Minibinder design against a Junduvirus TetR family transcriptional regulator

Target sequence: MTPVSYTNLNKLLLIRDIQDIAKTYINDDRSCRWIWKNKIADVYHIGYVTFMNYISVPSINAKIDEAIAKRESLNTKFKY

Starting minibinder: QSLSADEIRRAIAKILNKIFANMLFAAAEVDNEAIARYAKNSLKILDRILDGDDDDYDDDEDEDQ

Predicted complex (target, then binder):
Amino acid sequence: MTPVSYTNLNKLLLIRDIQDIAKTYINDDRSCRWIWKNKIADVYHIGYVTFMNYISVPSINAKIDEAIAKRESLNTKFKY
Amino acid sequence: QSLSADEIRRAIAKILNKIFANMLFAAAEVDNEAIARYAKNSLKILDRILDGDDDDYDDDEDEDQ
Repeated sequence: MTPVSYTNLNKLLLIRDIQDIAKTYINDDRSCRWIWKNKIADVYHIGYVTFMNYISVPSINAKIDEAIAKRESLNTKFKY
Repeated sequence: QSLSADEIRRAIAKILNKIFANMLFAAAEVDNEAIARYAKNSLKILDRILDGDDDDYDDDEDEDQ
């Protein structure tokens, strides 16, 4: 069991985008492999196993909110 | 006009695919990792039934050299 890294907001946003696309096509009687091959692979350049891991990440919006709050805290530390 | 065993297996797999896909996203909404992982693994098995085995799907190059 490998924890997903939450230190990269861009990766978390990517994961959420991919989850949203998968949710859209799930009700279309399409397999997850079909969704990956036809909607994901050429756009996001990820493999099937990575795609399946991304769509199974729980609580993605909460993880994004936490990452945003952390970035905001770091930005207030920076001065010119 | 008779359905082959393969056609019947594929029809059943489509039904199960929808069930497990809904289970995956429901489990992720309630933060249940074990159920989400079970549904994910079941979907990978169903994917092989529905679309065949294709090794170009693996992401073996995410380890940078």

All structures and binding effects described here are computed, not measured.

The first trial compares F25Q, D31H, D47F and D58E together with the starting design, and the computed outcome is negative for binding. In the starting binder, F25 on helix 1 rests against target A22, K23 and I26, while D47 on helix 2 hydrogen-bonds to target Y48 and the backbone of C32 and R33. Of the binder's loop residues, D31 grazes target P58 and S59, and D58 makes no lasting contact. The variant cannot be placed reliably on the target. Losing an aromatic ring and a hydrogen-bonding carboxylate could both matter, but the substitutions cannot be separated. The starting design remains the current lead.

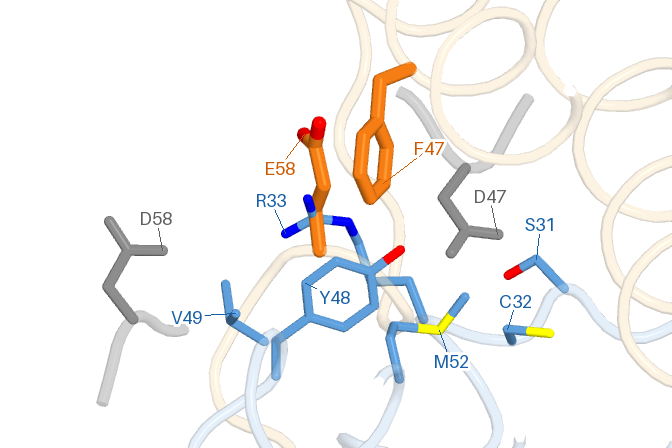
D47F and D58E, with the variant laid onto the earlier pose near target C32, R33 and Y48; old side chains are gray, new ones orange and target residues blue. Dashes in these pictures mark polar contacts in a single prediction; the description keeps to bonds found in a majority of the models.

Introduce N17H and the result is a predicted improvement in binding. On binder helix 1, N17 hydrogen-bonds to the backbone of target R30. Histidine bonds to the backbone of C32 instead and lies against S31 and C32, so its ring probably helps by adding surface contact while still offering a polar partner. Elsewhere, binder L43 reaches target M52 and binder L50 leaves target S31. N17H is carried forward.

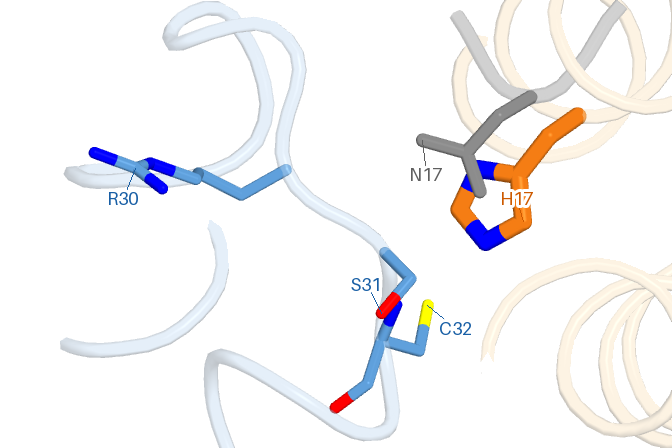
N17H beside target R30, S31 and C32.

The L50I variant is predicted to bind better than the current lead. Position 50, on binder helix 2, goes from no persistent contact to a light touch on target S31. Binder D47 also meets S31, and binder D59 forms a salt bridge with target R33 as binder D51 loses contact with it. Isoleucine branches closer to the backbone and may fit this edge better, though so light a touch explains little. L50I is kept.

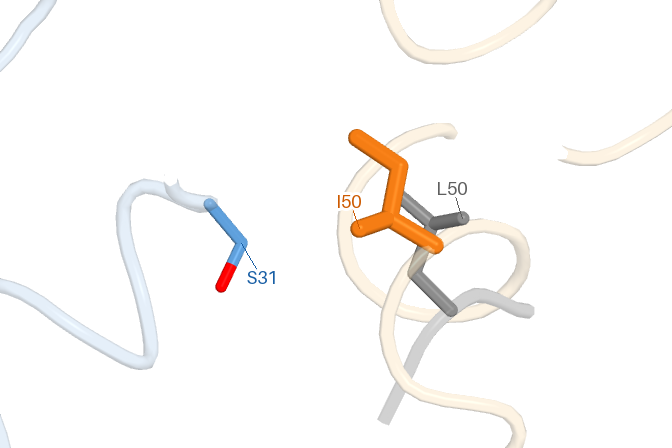
L50I beside target S31.

Computed against the current lead, A21G with L24K comes out negative for binding. Both sit on binder helix 1. Glycine removes the methyl group that meets target I26, leaving only a faint contact. Lysine keeps the leucine's contacts with target I55 and S56 and adds a hydrogen bond to the I55 backbone. A less stable helix or a charge on a nonpolar patch could outweigh that bond. Neither substitution is kept.

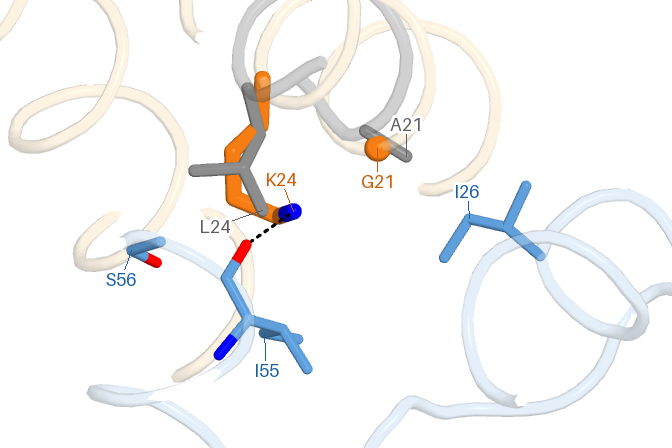
A21G and L24K with target I26, I55 and S56.

Introduce F25L and predicted binding hardly shifts. The binder's phenylalanine lies against target K23 and I26, whereas leucine reaches only K23, and binder N22 gains a hydrogen bond to target N27. A smaller hydrophobic side chain appears sufficient here, but with no gain the current lead keeps F25.

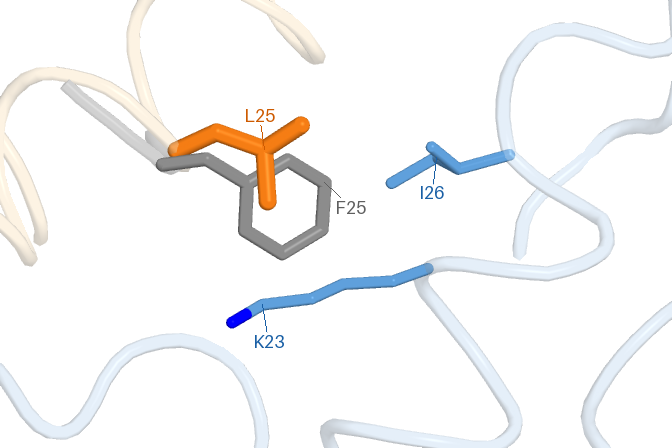
F25L beside target K23 and I26.

The variant with F25R and K40F falls far below the current lead in predicted binding. Binder K40, on helix 2, normally lies along target M52 and S56 and hydrogen-bonds to N53, a bond phenylalanine cannot make. Arginine at binder position 25 would bring positive charge close to target K23. Either could be responsible, but the model finds no dependable pose in which to check. Both are dropped.

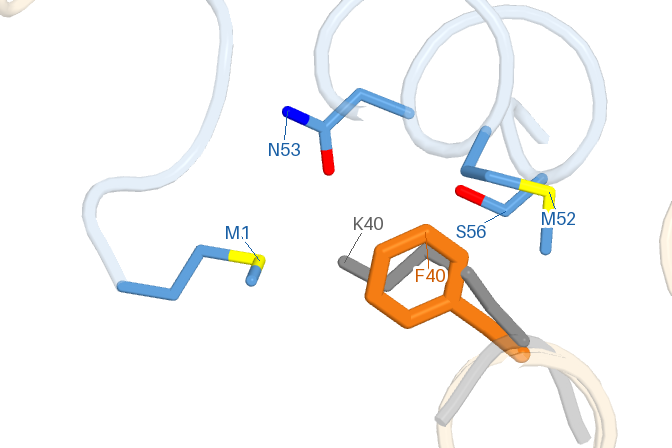
K40F near target M52, N53 and S56.

Computed together, A28Y, D31S, N32D and D51N are negative for binding relative to the current lead. Binder A28, late in helix 1, hydrogen-bonds through its backbone to target S59. Tyrosine gives this up to contact target Q19, K23 and I55 and bond to the I55 backbone, and the pose shifts. In the binder loop, S31 retains a hydrogen bond to target S59 and position 32 still only brushes P58. On helix 2, N51 trades the aspartate's bond to target S31 for contact with R33. The bulky ring may displace the binder, although it is not tested alone. The set is discarded.

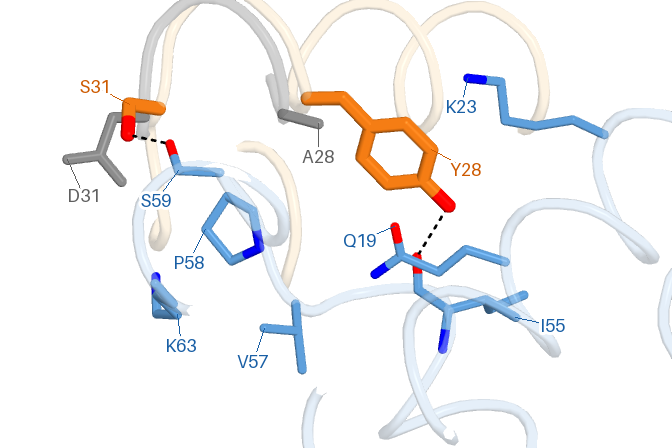
A28Y and D31S near target Q19, K23, I55 and S59.

Introduce L43R and what follows is a large predicted decline in binding. Binder L43, on helix 2, sits against target C32 and M52, and the arginine variant has no reliable pose. This nonpolar spot probably cannot accommodate a long, charged side chain. L43 stays.

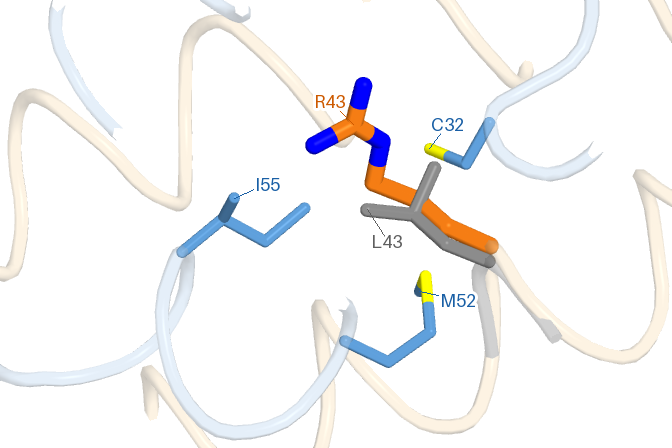
L43R near target C32, M52 and I55.

The A27Y variant's predicted binding parallels that of the current lead. The alanine, on binder helix 1, just brushes target P58, and tyrosine finds no stable partner. Salt bridges rearrange elsewhere, with binder K18 moving from target D29 to D28 and binder K14 taking up D29, to no net benefit. The substitution is not adopted.

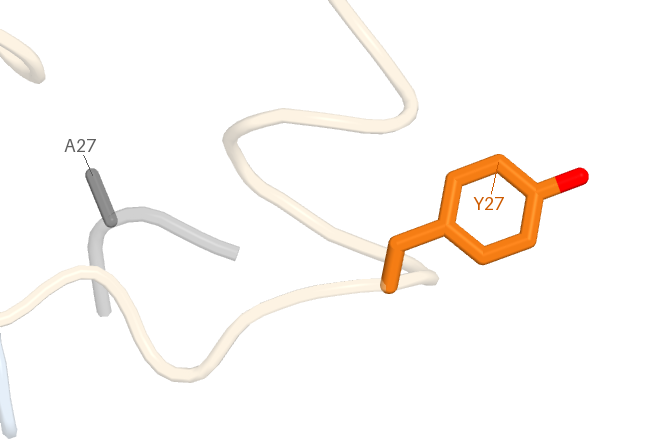
A27Y, with the old binder laid onto the new pose and no target residue close enough to be drawn.

Computed against the current lead, A28V with D31G is positive for binding. Binder V28 preserves the backbone-to-backbone hydrogen bond with target S59 and adds contact with S56, V57 and P58. Binder G31 loses the aspartate's hydrogen bond to S59 and only skims the target. Valine plausibly fills space without the displacement seen in the tyrosine variant, and glycine may ease the turn between the helices. The credit belongs to the pair, and both are carried forward.

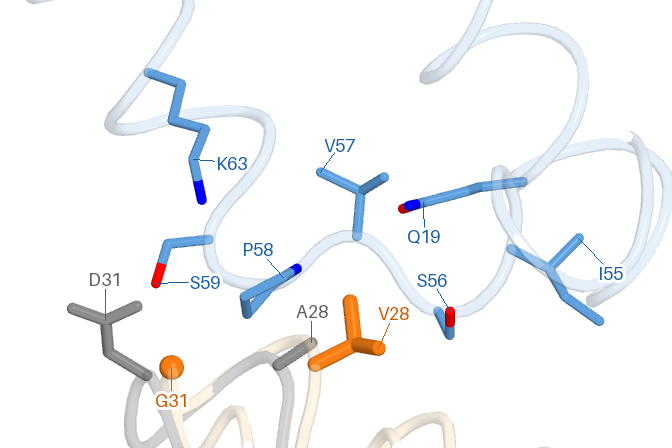
A28V and D31G along target S56, V57, P58 and S59.

Introduce N22D, E29D, E33A and D59E and predicted binding improves. Binder position 29, at the end of helix 1, goes from no regular contact to a salt bridge with target K23. Binder A33, on helix 2, has less contact with target P58 than the glutamate, and binder positions 22 and 59 have no settled partner before or after. Elsewhere, binder K14 pairs with target D29, K18 meets target N27 and I50 settles against target S31. The new salt bridges are a plausible cause, though no substitution is isolated. All four are kept.

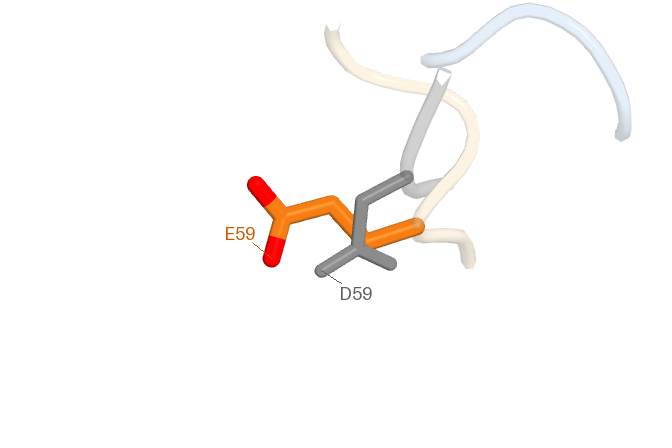
D59E, with no target residue close enough to be drawn.

The D47E variant is predicted to bind far worse than the current lead. Like the aspartate, the binder's glutamate hydrogen-bonds to target Y48 and the backbone of C32 and R33. However, binder H17 and L43 both lose their packing against target C32, and binder K14 loses its salt bridge to target D29. The extra methylene probably preserves the local bonds at the expense of the surrounding fit. D47 stays.

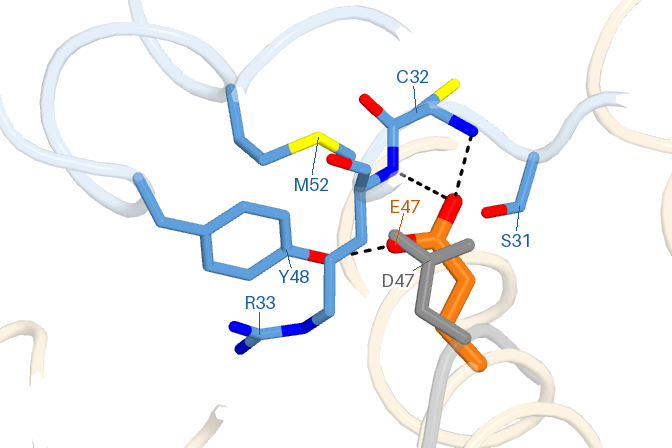
D47E among target S31, C32, R33 and Y48.

Computed against the current lead, D55A is flat for binding. Neither side chain engages the target consistently from this spot in the binder's acidic tail, so the charge seems dispensable. The current lead is unchanged.

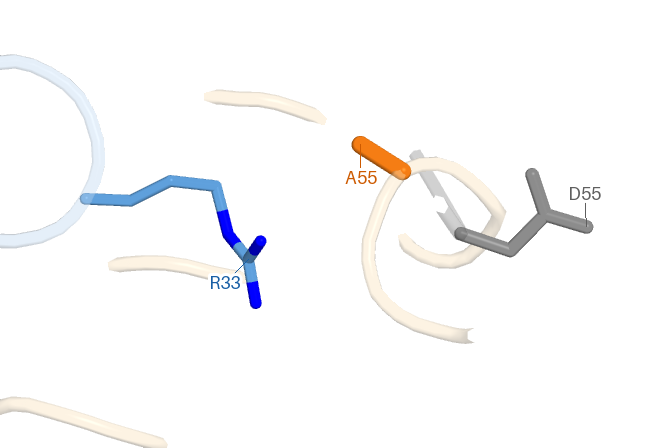
D55A near target R33.

Introduce K44R and there is no real shift in predicted binding. On binder helix 2, both residues lie against target Y48 and M52, suggesting that either long, basic side chain serves. K44 is retained.

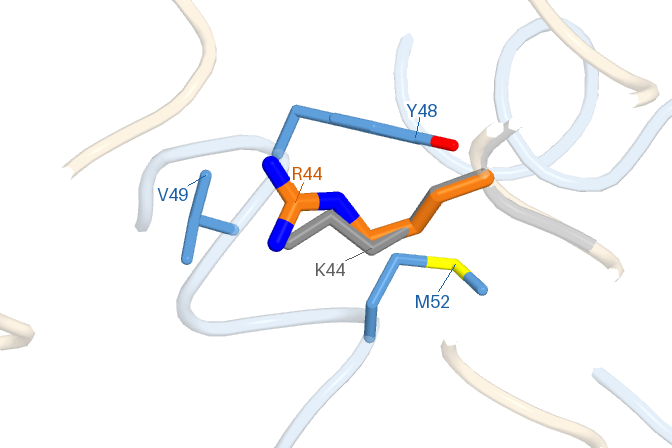
K44R beside target Y48, V49 and M52.

The variant combining K44R and D55A roughly matches the current lead in predicted binding. Binder R44 again covers target Y48 and M52, and A55 stays unengaged. A new contact between binder K18 and target I26 brings no evident gain, and the pair is set aside.

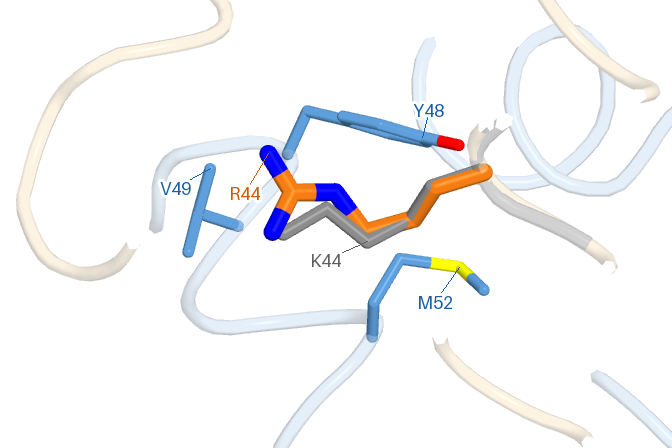
K44R with target Y48, V49 and M52.

Computed against the current lead, N41R with K44R is flat for binding. Binder position 41, on helix 2, has no lasting target contact as either residue. R44 extends its reach to target V49, and binder D56 forms a salt bridge with target R33, but these peripheral additions seem to count for little. Neither substitution is kept.

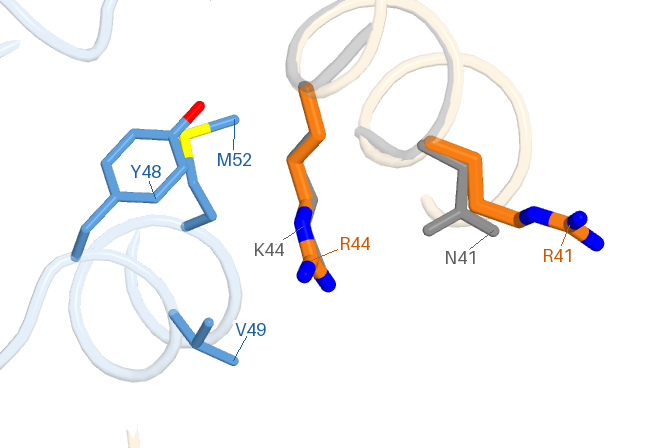
N41R and K44R near target Y48, V49 and M52.

Introduce K18N and D47I and predicted binding declines sharply. On binder helix 1, position 18 swaps contact with target N27 for a hydrogen bond to D28. Binder I47 still touches target C32, R33 and Y48, but its side chain cannot make the aspartate's hydrogen bonds. The neighbouring contacts lost with D47E vanish again, which points to position 47, though K18N may contribute. Both are dropped.

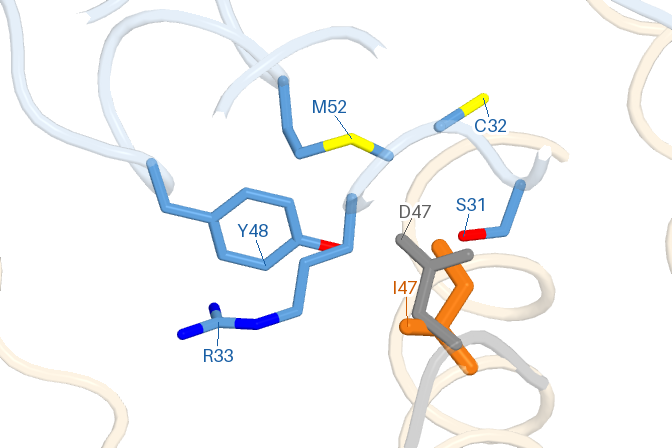
D47I among target C32, R33 and Y48.

The A34D variant's predicted binding is level with the current lead. This position on binder helix 2 makes no sustained target contact before or after, which probably explains why the charge is tolerated. A34 stays.

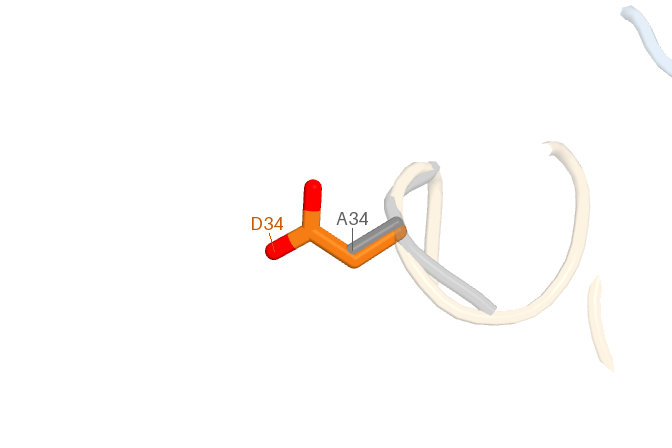
A34D, with no target residue close enough to be drawn.

Computed together, A33L, K40A, D54E and D60N are negative for binding compared with the current lead. Binder L33 makes fuller contact with target P58, but A40 loses the lysine's hydrogen bond to target N53 and most of its contact with M52 and S56. In the binder's tail, position 54 loses a faint contact with target R33, and position 60 loses those with G47, Y48 and V49. Removing the lysine is the likeliest cause, though that is an inference. The set is discarded.

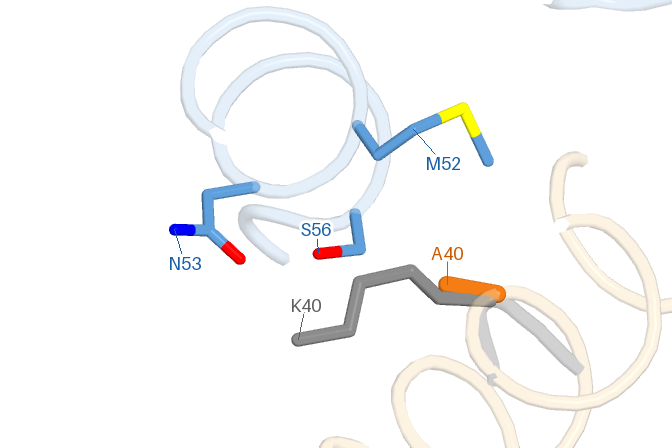
K40A beside target M52, N53 and S56.

The best design overall carries N17H, N22D, A28V, E29D, D31G, E33A, L50I and D59E. It has a confidently modelled interface and is predicted to bind far better than the starting design.

Final minibinder: QSLSADEIRRAIAKILHKIFADMLFAAVDVGNAAIARYAKNSLKILDRIIDGDDDDYDEDEDEDQ

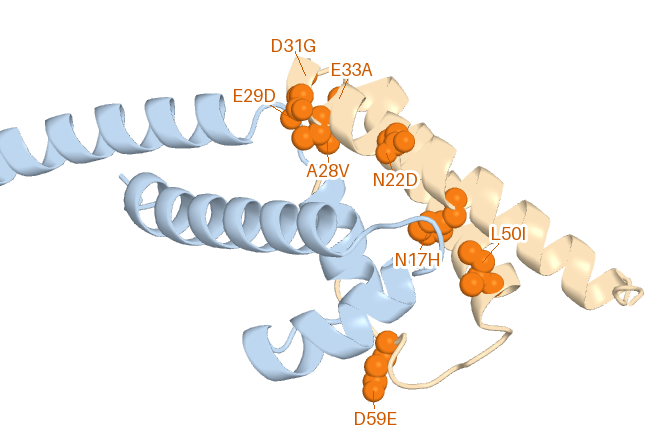
The final complex, with the target pale blue, the binder pale orange and side chains that differ from the start shown as orange spheres.

The predictions favor a close fit around target C32. Binder position 47 does best with the short carboxylate of aspartate, which bonds to the target's backbone and Y48. It is supported by histidine at 17, nonpolar leucine at 43 and isoleucine at 50. Even a conservative lengthening at 47 is best avoided, as is arginine at 43.

Along binder helix 1, the favored designs keep A21 against target I26, L24 against target I55 and S56, and phenylalanine or leucine at 25. They pair a compact valine at 28 with glycine at 31, preserving the backbone bond to target S59. Salt bridges from binder K14 to target D29 and from binder D29 to target K23 flank these contacts. On helix 2, the favored designs keep K40 for target N53, and lysine or arginine at 44 over target Y48 and M52.

Variants with a charged residue at 24 or 25, glycine at 21, tyrosine at 28 or no lysine at 40 all fare worse in the predictions, though only in combination with other substitutions. The changes tried at binder positions 27, 34, 41 and 55 offer little either way.